# A minibinder against a helical surface of adenylate kinase

The binder covered a mostly helical surface of adenylate kinase from the Parcubacteria group, where nonpolar side chains lay among polar and charged ones. Nothing was assayed: all structures and effects on binding were predictions of a model.

Target sequence: MIKTFILMGLTGSGKGKQAELLSNKTGFPVISTGGRLREIVKVGDAVGKKVAEIMNSGDLVPSWFVQYIFQQALFGIGENDGVIFEGACRMEPEARLFTEVCEWLDRDFRVLYFKVSNATVAERLRKRQKIEDRQDDDPAVFQSRLKNFHEHTVPAVEYFRSINKVIDIDGEPLPDAVFAELWQKISAL

Starting binder, 66 residues: QKIDFSNMTLKEFFDLGEIIMKKNKYSDEAFDLFMRMFDLYEKNGGDFYKFMSPEDKKLLDKLLSQ

Computed backbone of the complex, before any changes:
Amino acid sequence: MIKTFILMGLTGSGKGKQAELLSNKTGFPVISTGGRLREIVKVGDAVGKKVAEIMNSGDLVPSWFVQYIFQQALFGIGENDGVIFEGACRMEPEARLFTEVCEWLDRDFRVLYFKVSNATVAERLRKRQKIEDRQDDDPAVFQSRLKNFHEHTVPAVEYFRSINKVIDIDGEPLPDAVFAELWQKISAL
Amino acid sequence: QKIDFSNMTLKEFFDLGEIIMKKNKYSDEAFDLFMRMFDLYEKNGGDFYKFMSPEDKKLLDKLLSQ
Repeated sequence: MIKTFILMGLTGSGKGKQAELLSNKTGFPVISTGGRLREIVKVGDAVGKKVAEIMNSGDLVPSWFVQYIFQQALFGIGENDGVIFEGACRMEPEARLFTEVCEWLDRDFRVLYFKVSNATVAERLRKRQKIEDRQDDDPAVFQSRLKNFHEHTVPAVEYFRSINKVIDIDGEPLPDAVFAELWQKISAL
Repeated sequence: QKIDFSNMTLKEFFDLGEIIMKKNKYSDEAFDLFMRMFDLYEKNGGDFYKFMSPEDKKLLDKLLSQ
């Protein structure tokens, strides 16, 4: 069975909920880039302070630091342990390095790419913003994220597709139906 | 203010989106139109405009005139 998964998709595609459902089903931990960054900031050492400064300014954490996070996770688990990554491989160079590290470790992996129309994403984010008042659901912030996704993350997905690692998942249905498709597709691996 | 909708690059498309959104104070209507336009852009490329419904073309004209 494949024991390493990268969940990719636009904000609002439902990938976070699916990571939770997959983790509950498999027992595999979820390593989210955002979650790991918050943990690092809480340490309060020199590195944590640098990360906090970048995040507070609204800038993106450097690609090489994101790569450090997923390498740390991969090196810290046993060969038979599973892991689910969320927020990794947002750019093609990160995807290529991830692949290189996994090949070096003899660790096979798959990318679960959640596909959803932009119109559906817009509707989902508007409902969530009204209920939760989340800052990252702000249309101006989301527009910037959408641009970055298509300029940088889509090429990363296409790289993974070129090496036959991508499993496309229809993200339009309700979460349980999305998970049923997901589970069917990965159970055959 | 004549916008050439033919053969738009991705950068030009997002620049258009920013114009629409700012002119309309990021209203739900402007955001939803932008996202429907992007669905067409992803499917059809830079000539997305010719695949827009007549209703959405009218809405785009309205939102650009704000």

The binder's second helix laid F31, F34, M35 and F38 across a patch that included target A122, P139, F142 and L146. At one end, binder D28 and D32 paired with target R126; at the other, binder D39 and E42 hydrogen-bonded to target N118. The first helix contributed L10 and F14.

Each mutant was made from, and compared with, the best design so far, called the template. Edits always refer to binder residues.

## Contacts around target N118, P139 and L146

For the F14T/D39Q mutant, the predicted strength of binding shrank. In the template, F14 lay against target L146 and K147, while D39 hydrogen-bonded to target N118 and the backbone of N118 and A119. The mutant had no reliable bound structure, so the smaller side chain at 14 and the longer, uncharged one at 39 both remained possible causes.

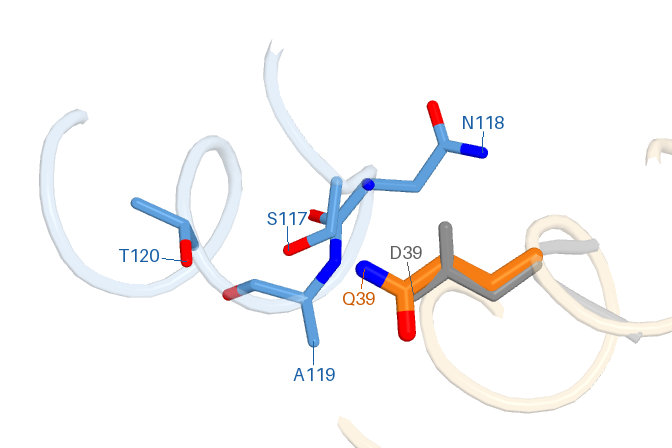
D39Q laid onto the template's pose, with the old side chain gray, the new one orange, and target S117, N118, A119 and T120 blue. Each close-up shows one of several predicted models, with close polar atoms joined by dashes; the text goes by what most predictions agree on, which may be fewer bonds.

Computationally, the binder carrying Y26N/F48W bound comparably to the template. Loop residue Y26 had rested on target P139 and A140, whereas the smaller asparagine only grazed D138 and P139. Position 48 made no lasting contact in either form. The ring at 26 therefore appeared dispensable.

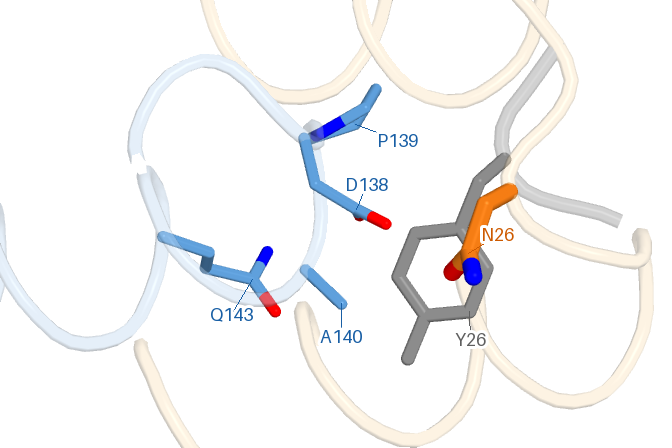
Y26N beside target D138, P139, A140 and Q143.

With F34Y/D39Y, predicted affinity for the target worsened. F34, which had met target Q143 and L146, gained a hydroxyl, and the compact carboxylate at 39 became a bulky ring. Disrupted hydrogen bonding to the target backbone was a plausible cause, but the mutant could not be placed with confidence.

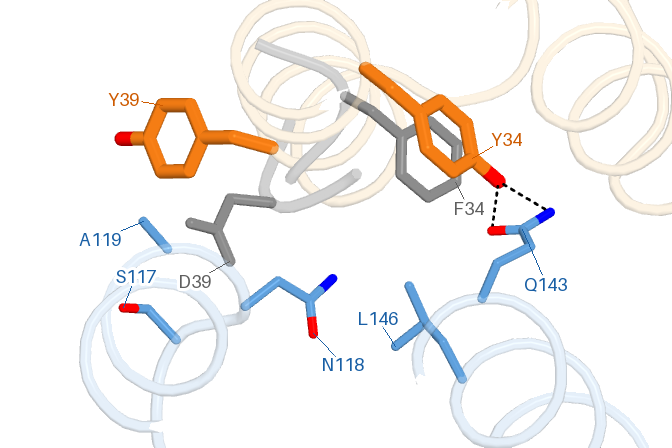
F34Y and D39Y near target S117, N118, A119, Q143 and L146.

## Target R126 and the neighboring nonpolar patch

Taken alone, D28E was predicted to bind the target about as tightly as the template. Glutamate kept both the packing and the salt bridge that aspartate had made with target R126, suggesting that the flexible arginine could accommodate a longer partner.

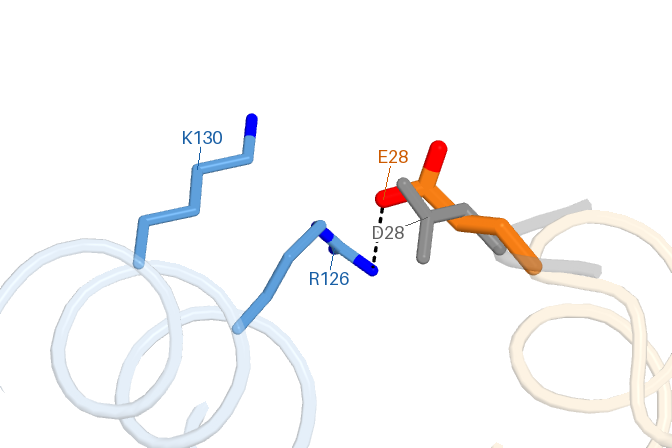
D28E beside target R126 and K130.

Edited by F14L/F38M, the binder was expected to hold the target just as strongly. L14 kept target K147 and reached E151, while M38 kept target N118 and H150. Both lost contact with target L146, yet smaller nonpolar side chains apparently served as well as the rings.

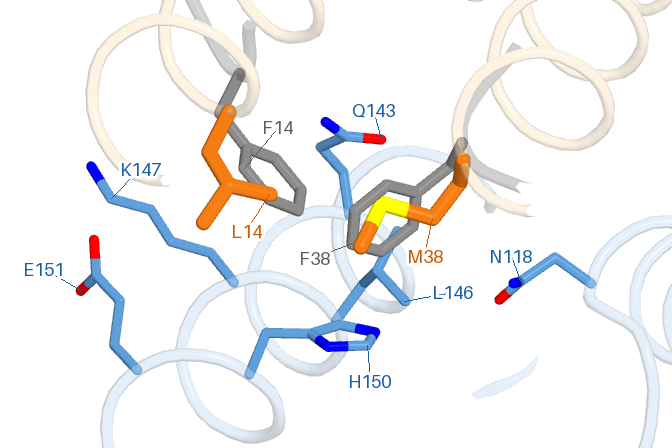
F14L and F38M among target N118, L146, K147, H150 and E151.

E18S/F31M yielded a binder modelled as equivalent to the template. Position 18 only brushed target Q143 before and after. M31 lost target A122 but stayed against P139 and F142, so a flexible nonpolar chain seemed able to replace phenylalanine. The starting design remained the template.

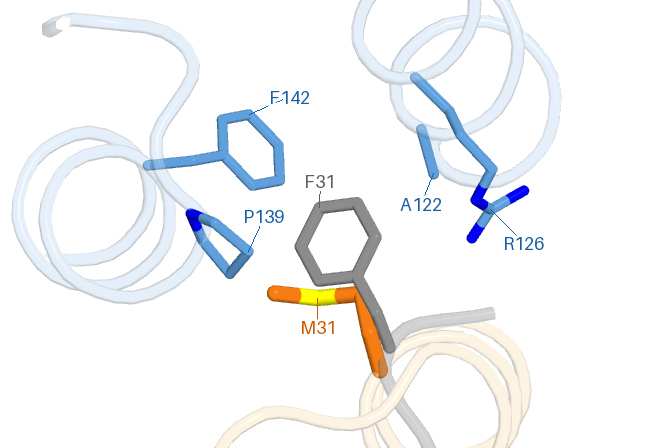
F31M with target A122, R126, P139 and F142.

For the D28F mutant, the computed strength of binding grew. The salt bridge to target R126 disappeared, but the ring still lay against that arginine and also reached Q129 and P139, while binder F31 gained target L125. Broader packing probably outweighed the ion pair, which is often worth little near water. D28F was carried forward.

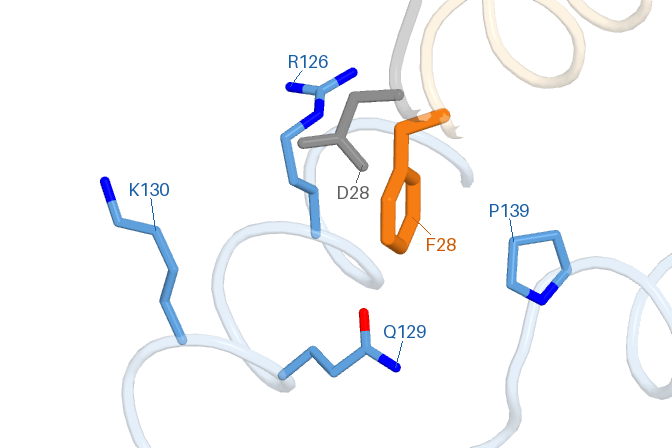
D28F among target R126, Q129, K130 and P139.

## From target A122 across to H150

Computationally, the binder carrying K2E/M35G bound far less favorably than the template. K2 had no stable target contact, whereas M35 had touched target N118, V121, A122, F142 and L146. No dependable complex emerged. Glycine removes the side chain and tends to destabilize helices, making it the likelier cause, although K2E was not tested separately.

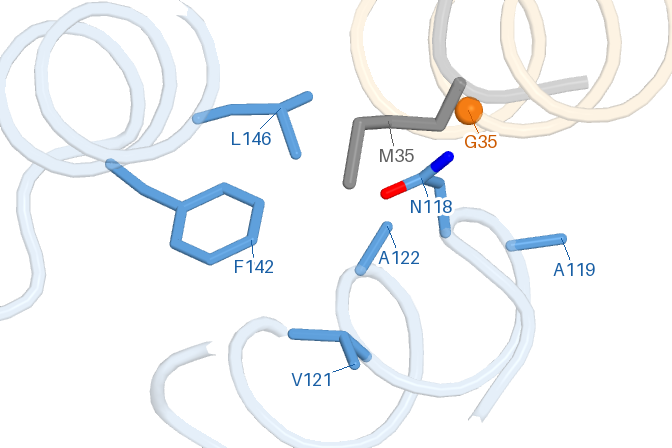
M35G facing target N118, V121, A122, F142 and L146.

With M35A/F38A, predicted affinity improved. Each alanine retained only target N118 from the larger residue's contacts; elsewhere, binder L10 gained target E151 and binder F31 lost target L125. These contacts did not readily explain the gain. Alanine, unlike glycine, favors helices and may have steadied this segment. Both edits entered the template, with neither earning separate credit.

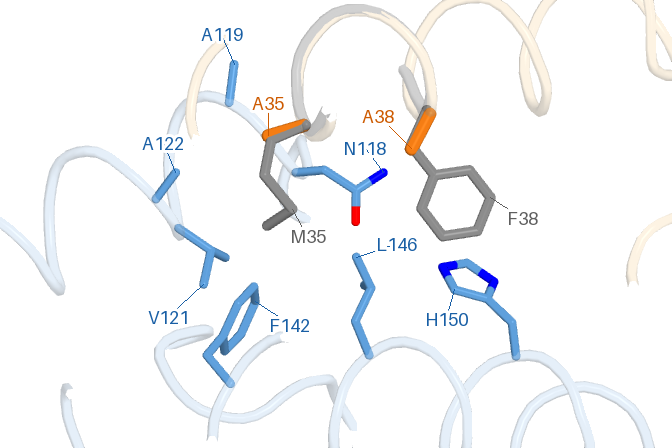
M35A and F38A facing target N118, V121, A122, F142, L146 and H150.

On its own, L10Q gave a binder expected to hold the target as tightly as the template did. Leucine had rested against target H150 and E151, which glutamine merely skimmed, and binder F28 lost target Q129. Packing at position 10 thus seemed to contribute little. The template kept leucine.

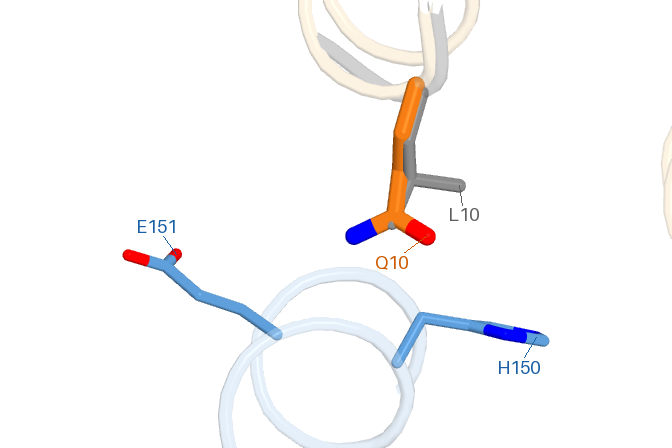
L10Q beside target H150 and E151.

## The polar contacts at target N118

Edited by R36F/D39E, the binder was predicted to bind far less strongly. R36 had scarcely reached target A119, whereas D39 had hydrogen-bonded to the backbone of target N118 and A119. The mutant had no trustworthy placement. Because glutamate preserves the charge, side-chain length may have mattered at 39, though R36F could also have contributed.

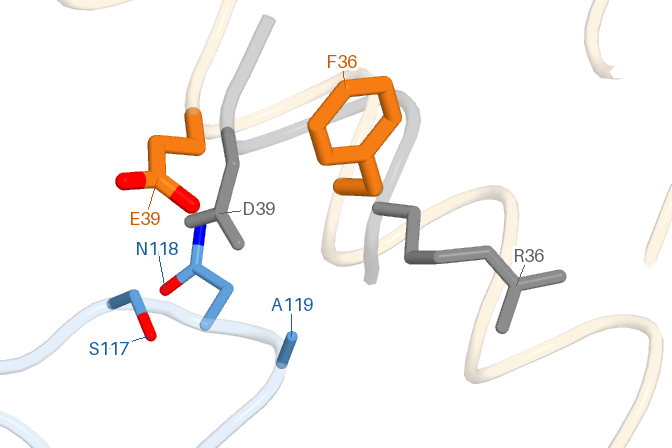
R36F and D39E near target S117, N118 and A119.

A38Y/E42A yielded a much looser binder in the model. A38 had touched target N118, and E42 had hydrogen-bonded to target N118 and H150. Alanine cannot make those side-chain bonds, and tyrosine added considerable bulk nearby, but no reliable structure showed how the interface responded.

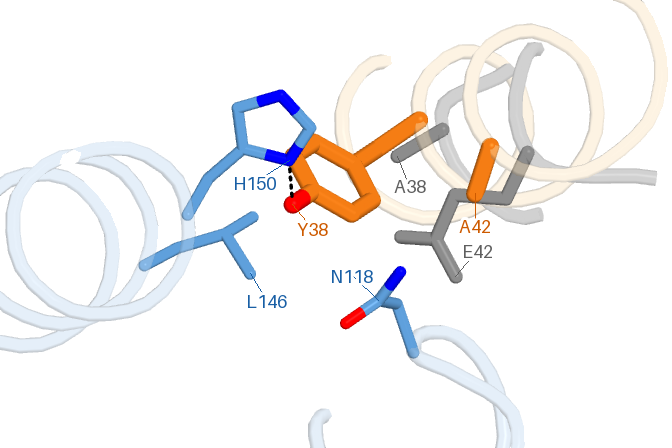
A38Y and E42A with target N118, L146 and H150.

## Along both binder helices

For the F14Y/F28L mutant, predicted binding strength shrank sharply. F14 had met target L146, K147 and H150, and F28 had covered target R126, Q129 and P139. The new contacts were uncertain. A hydroxyl in a packed site at 14, the loss of the flat ring at 28, or both could have been responsible.

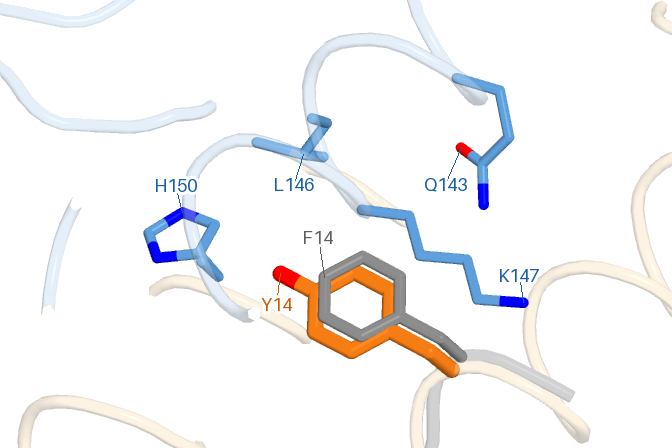
F14Y beside target Q143, L146, K147 and H150.

Computationally, the binder carrying D32W/A35L bound less favorably than the template. W32 traded the salt bridge with target R126 for contact with A122, and L35 touched target F142 as well as N118. However, binder F28 lost target R126 and Q129, and binder A38 lost target N118. The combined bulk may have shifted the helix.

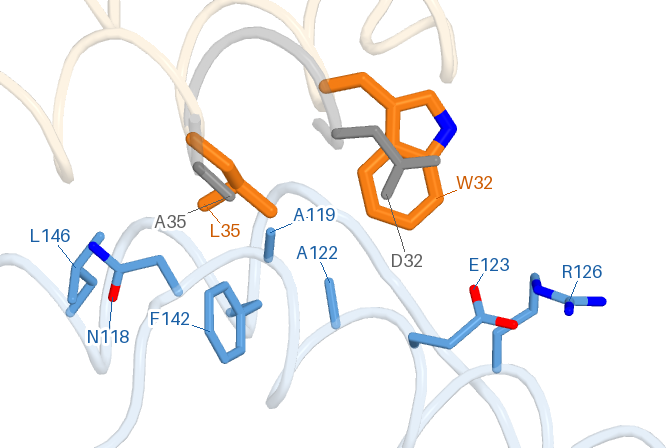
D32W and A35L among target N118, A122, E123, R126 and F142.

With F31Q/D39S, computed affinity worsened greatly. Glutamine put a polar amide where F31 had met nonpolar target A122, P139 and F142, while serine removed the carboxylate that had bonded to target N118 and A119. Either change could have been costly, and the bound arrangement remained unresolved.

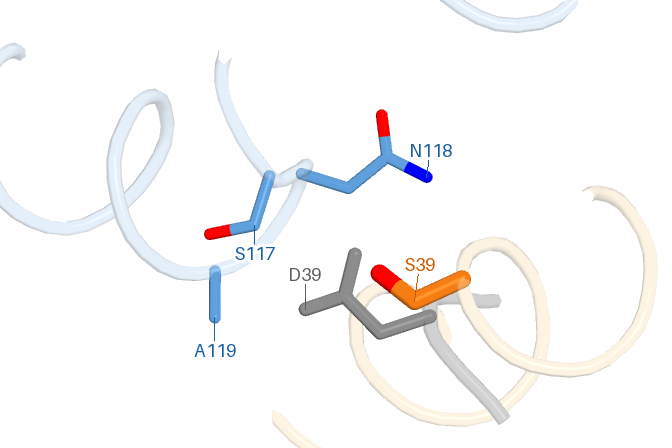
D39S beside target S117, N118 and A119.

The F14E/M21S mutant was predicted to bind far less tightly than the template. F14 had lain against target L146, K147 and H150, and M21 against target Q143. No convincing complex was found. Making both positions polar probably deprived the first helix of useful nonpolar surface.

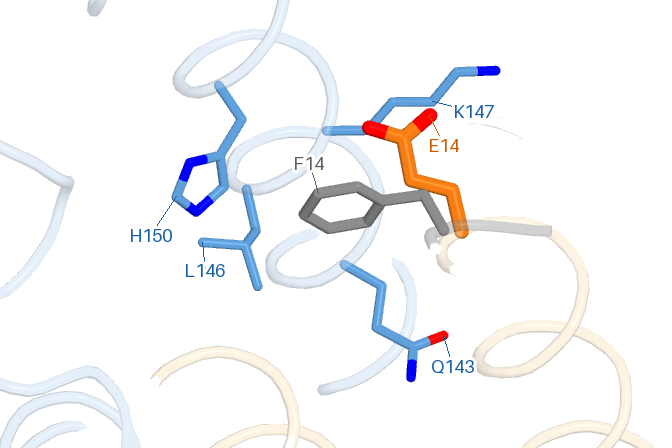
F14E near target Q143, L146, K147 and H150.

## The second helix, from target H150 to E123

Edited by A38V/E42A, the binder was expected to bind much less strongly. Valine, which suits helices poorly, replaced the alanine against target N118, and the mutant could not be positioned reliably. Since A38Y/E42A had fared similarly, losing E42's hydrogen bonds to target N118 and H150 was the simplest shared explanation, although E42A was never isolated.

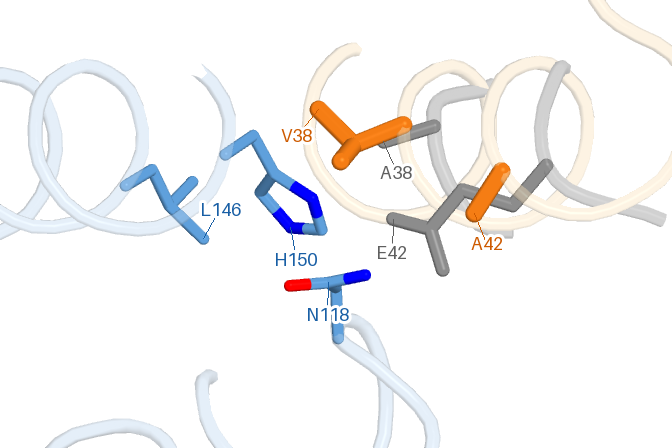
A38V and E42A with target N118, L146 and H150.

F31M/D32L, applied to the template, yielded a binder predicted to be tighter. M31 kept target A122, P139 and F142, while L32 exchanged the salt bridge with target R126 for packing against A122 and E123. Binder M21 gained target P139, and binder A35 gained target F142. The earlier neutral result for E18S/F31M hinted that leucine contributed, but it came from a different template. Both edits were kept.

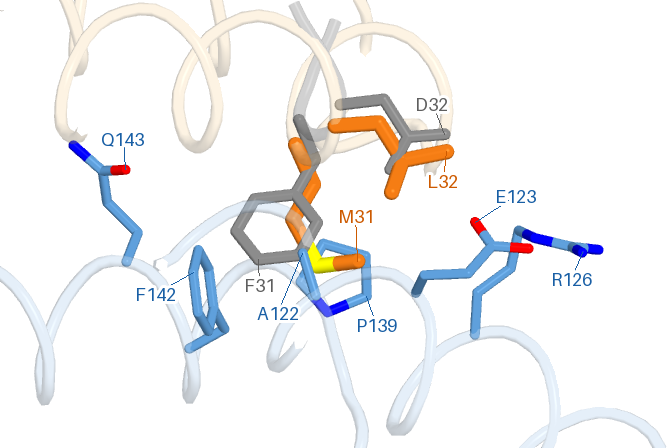
F31M and D32L among target A122, E123, R126, P139 and F142.

## The whole interface

The best design carried D28F/F31M/D32L/M35A/F38A. It was predicted to bind far better than the starting binder, and its interface was modelled with confidence.

Final sequence: QKIDFSNMTLKEFFDLGEIIMKKNKYSFEAMLLFARMADLYEKNGGDFYKFMSPEDKKLLDKLLSQ

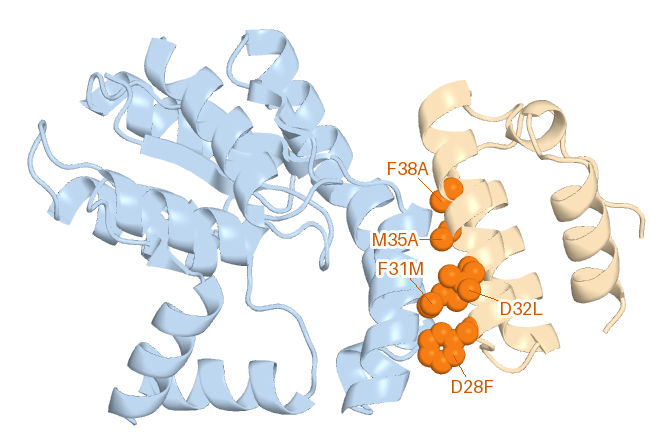
The final complex, with the target pale blue, the binder pale orange, and side chains that differ from the start as orange spheres.

Against this target, the predictions favored a nonpolar face on the binder's second helix: an aromatic ring at 28 against target R126, Q129 and P139, methionine or phenylalanine at 31 against target P139 and F142, and leucine at 32, tested alongside M31, against target A122 and E123. Neither starting salt bridge was required. Alanines at 35 and 38 were favored as a pair, and position 14 accepted phenylalanine or leucine. Positions 10 and 26 tolerated polar replacements.

The predictions also favored keeping binder D39 and E42, whose carboxylates hydrogen-bonded around target N118, A119 and H150; every mutant that replaced either fared worse. Other changes to avoid were glycine at 35, polar side chains at 14 or 31, and added bulk at 32 and 35 together. Each of these cautions came from paired edits, so the part played by any single residue remained an inference.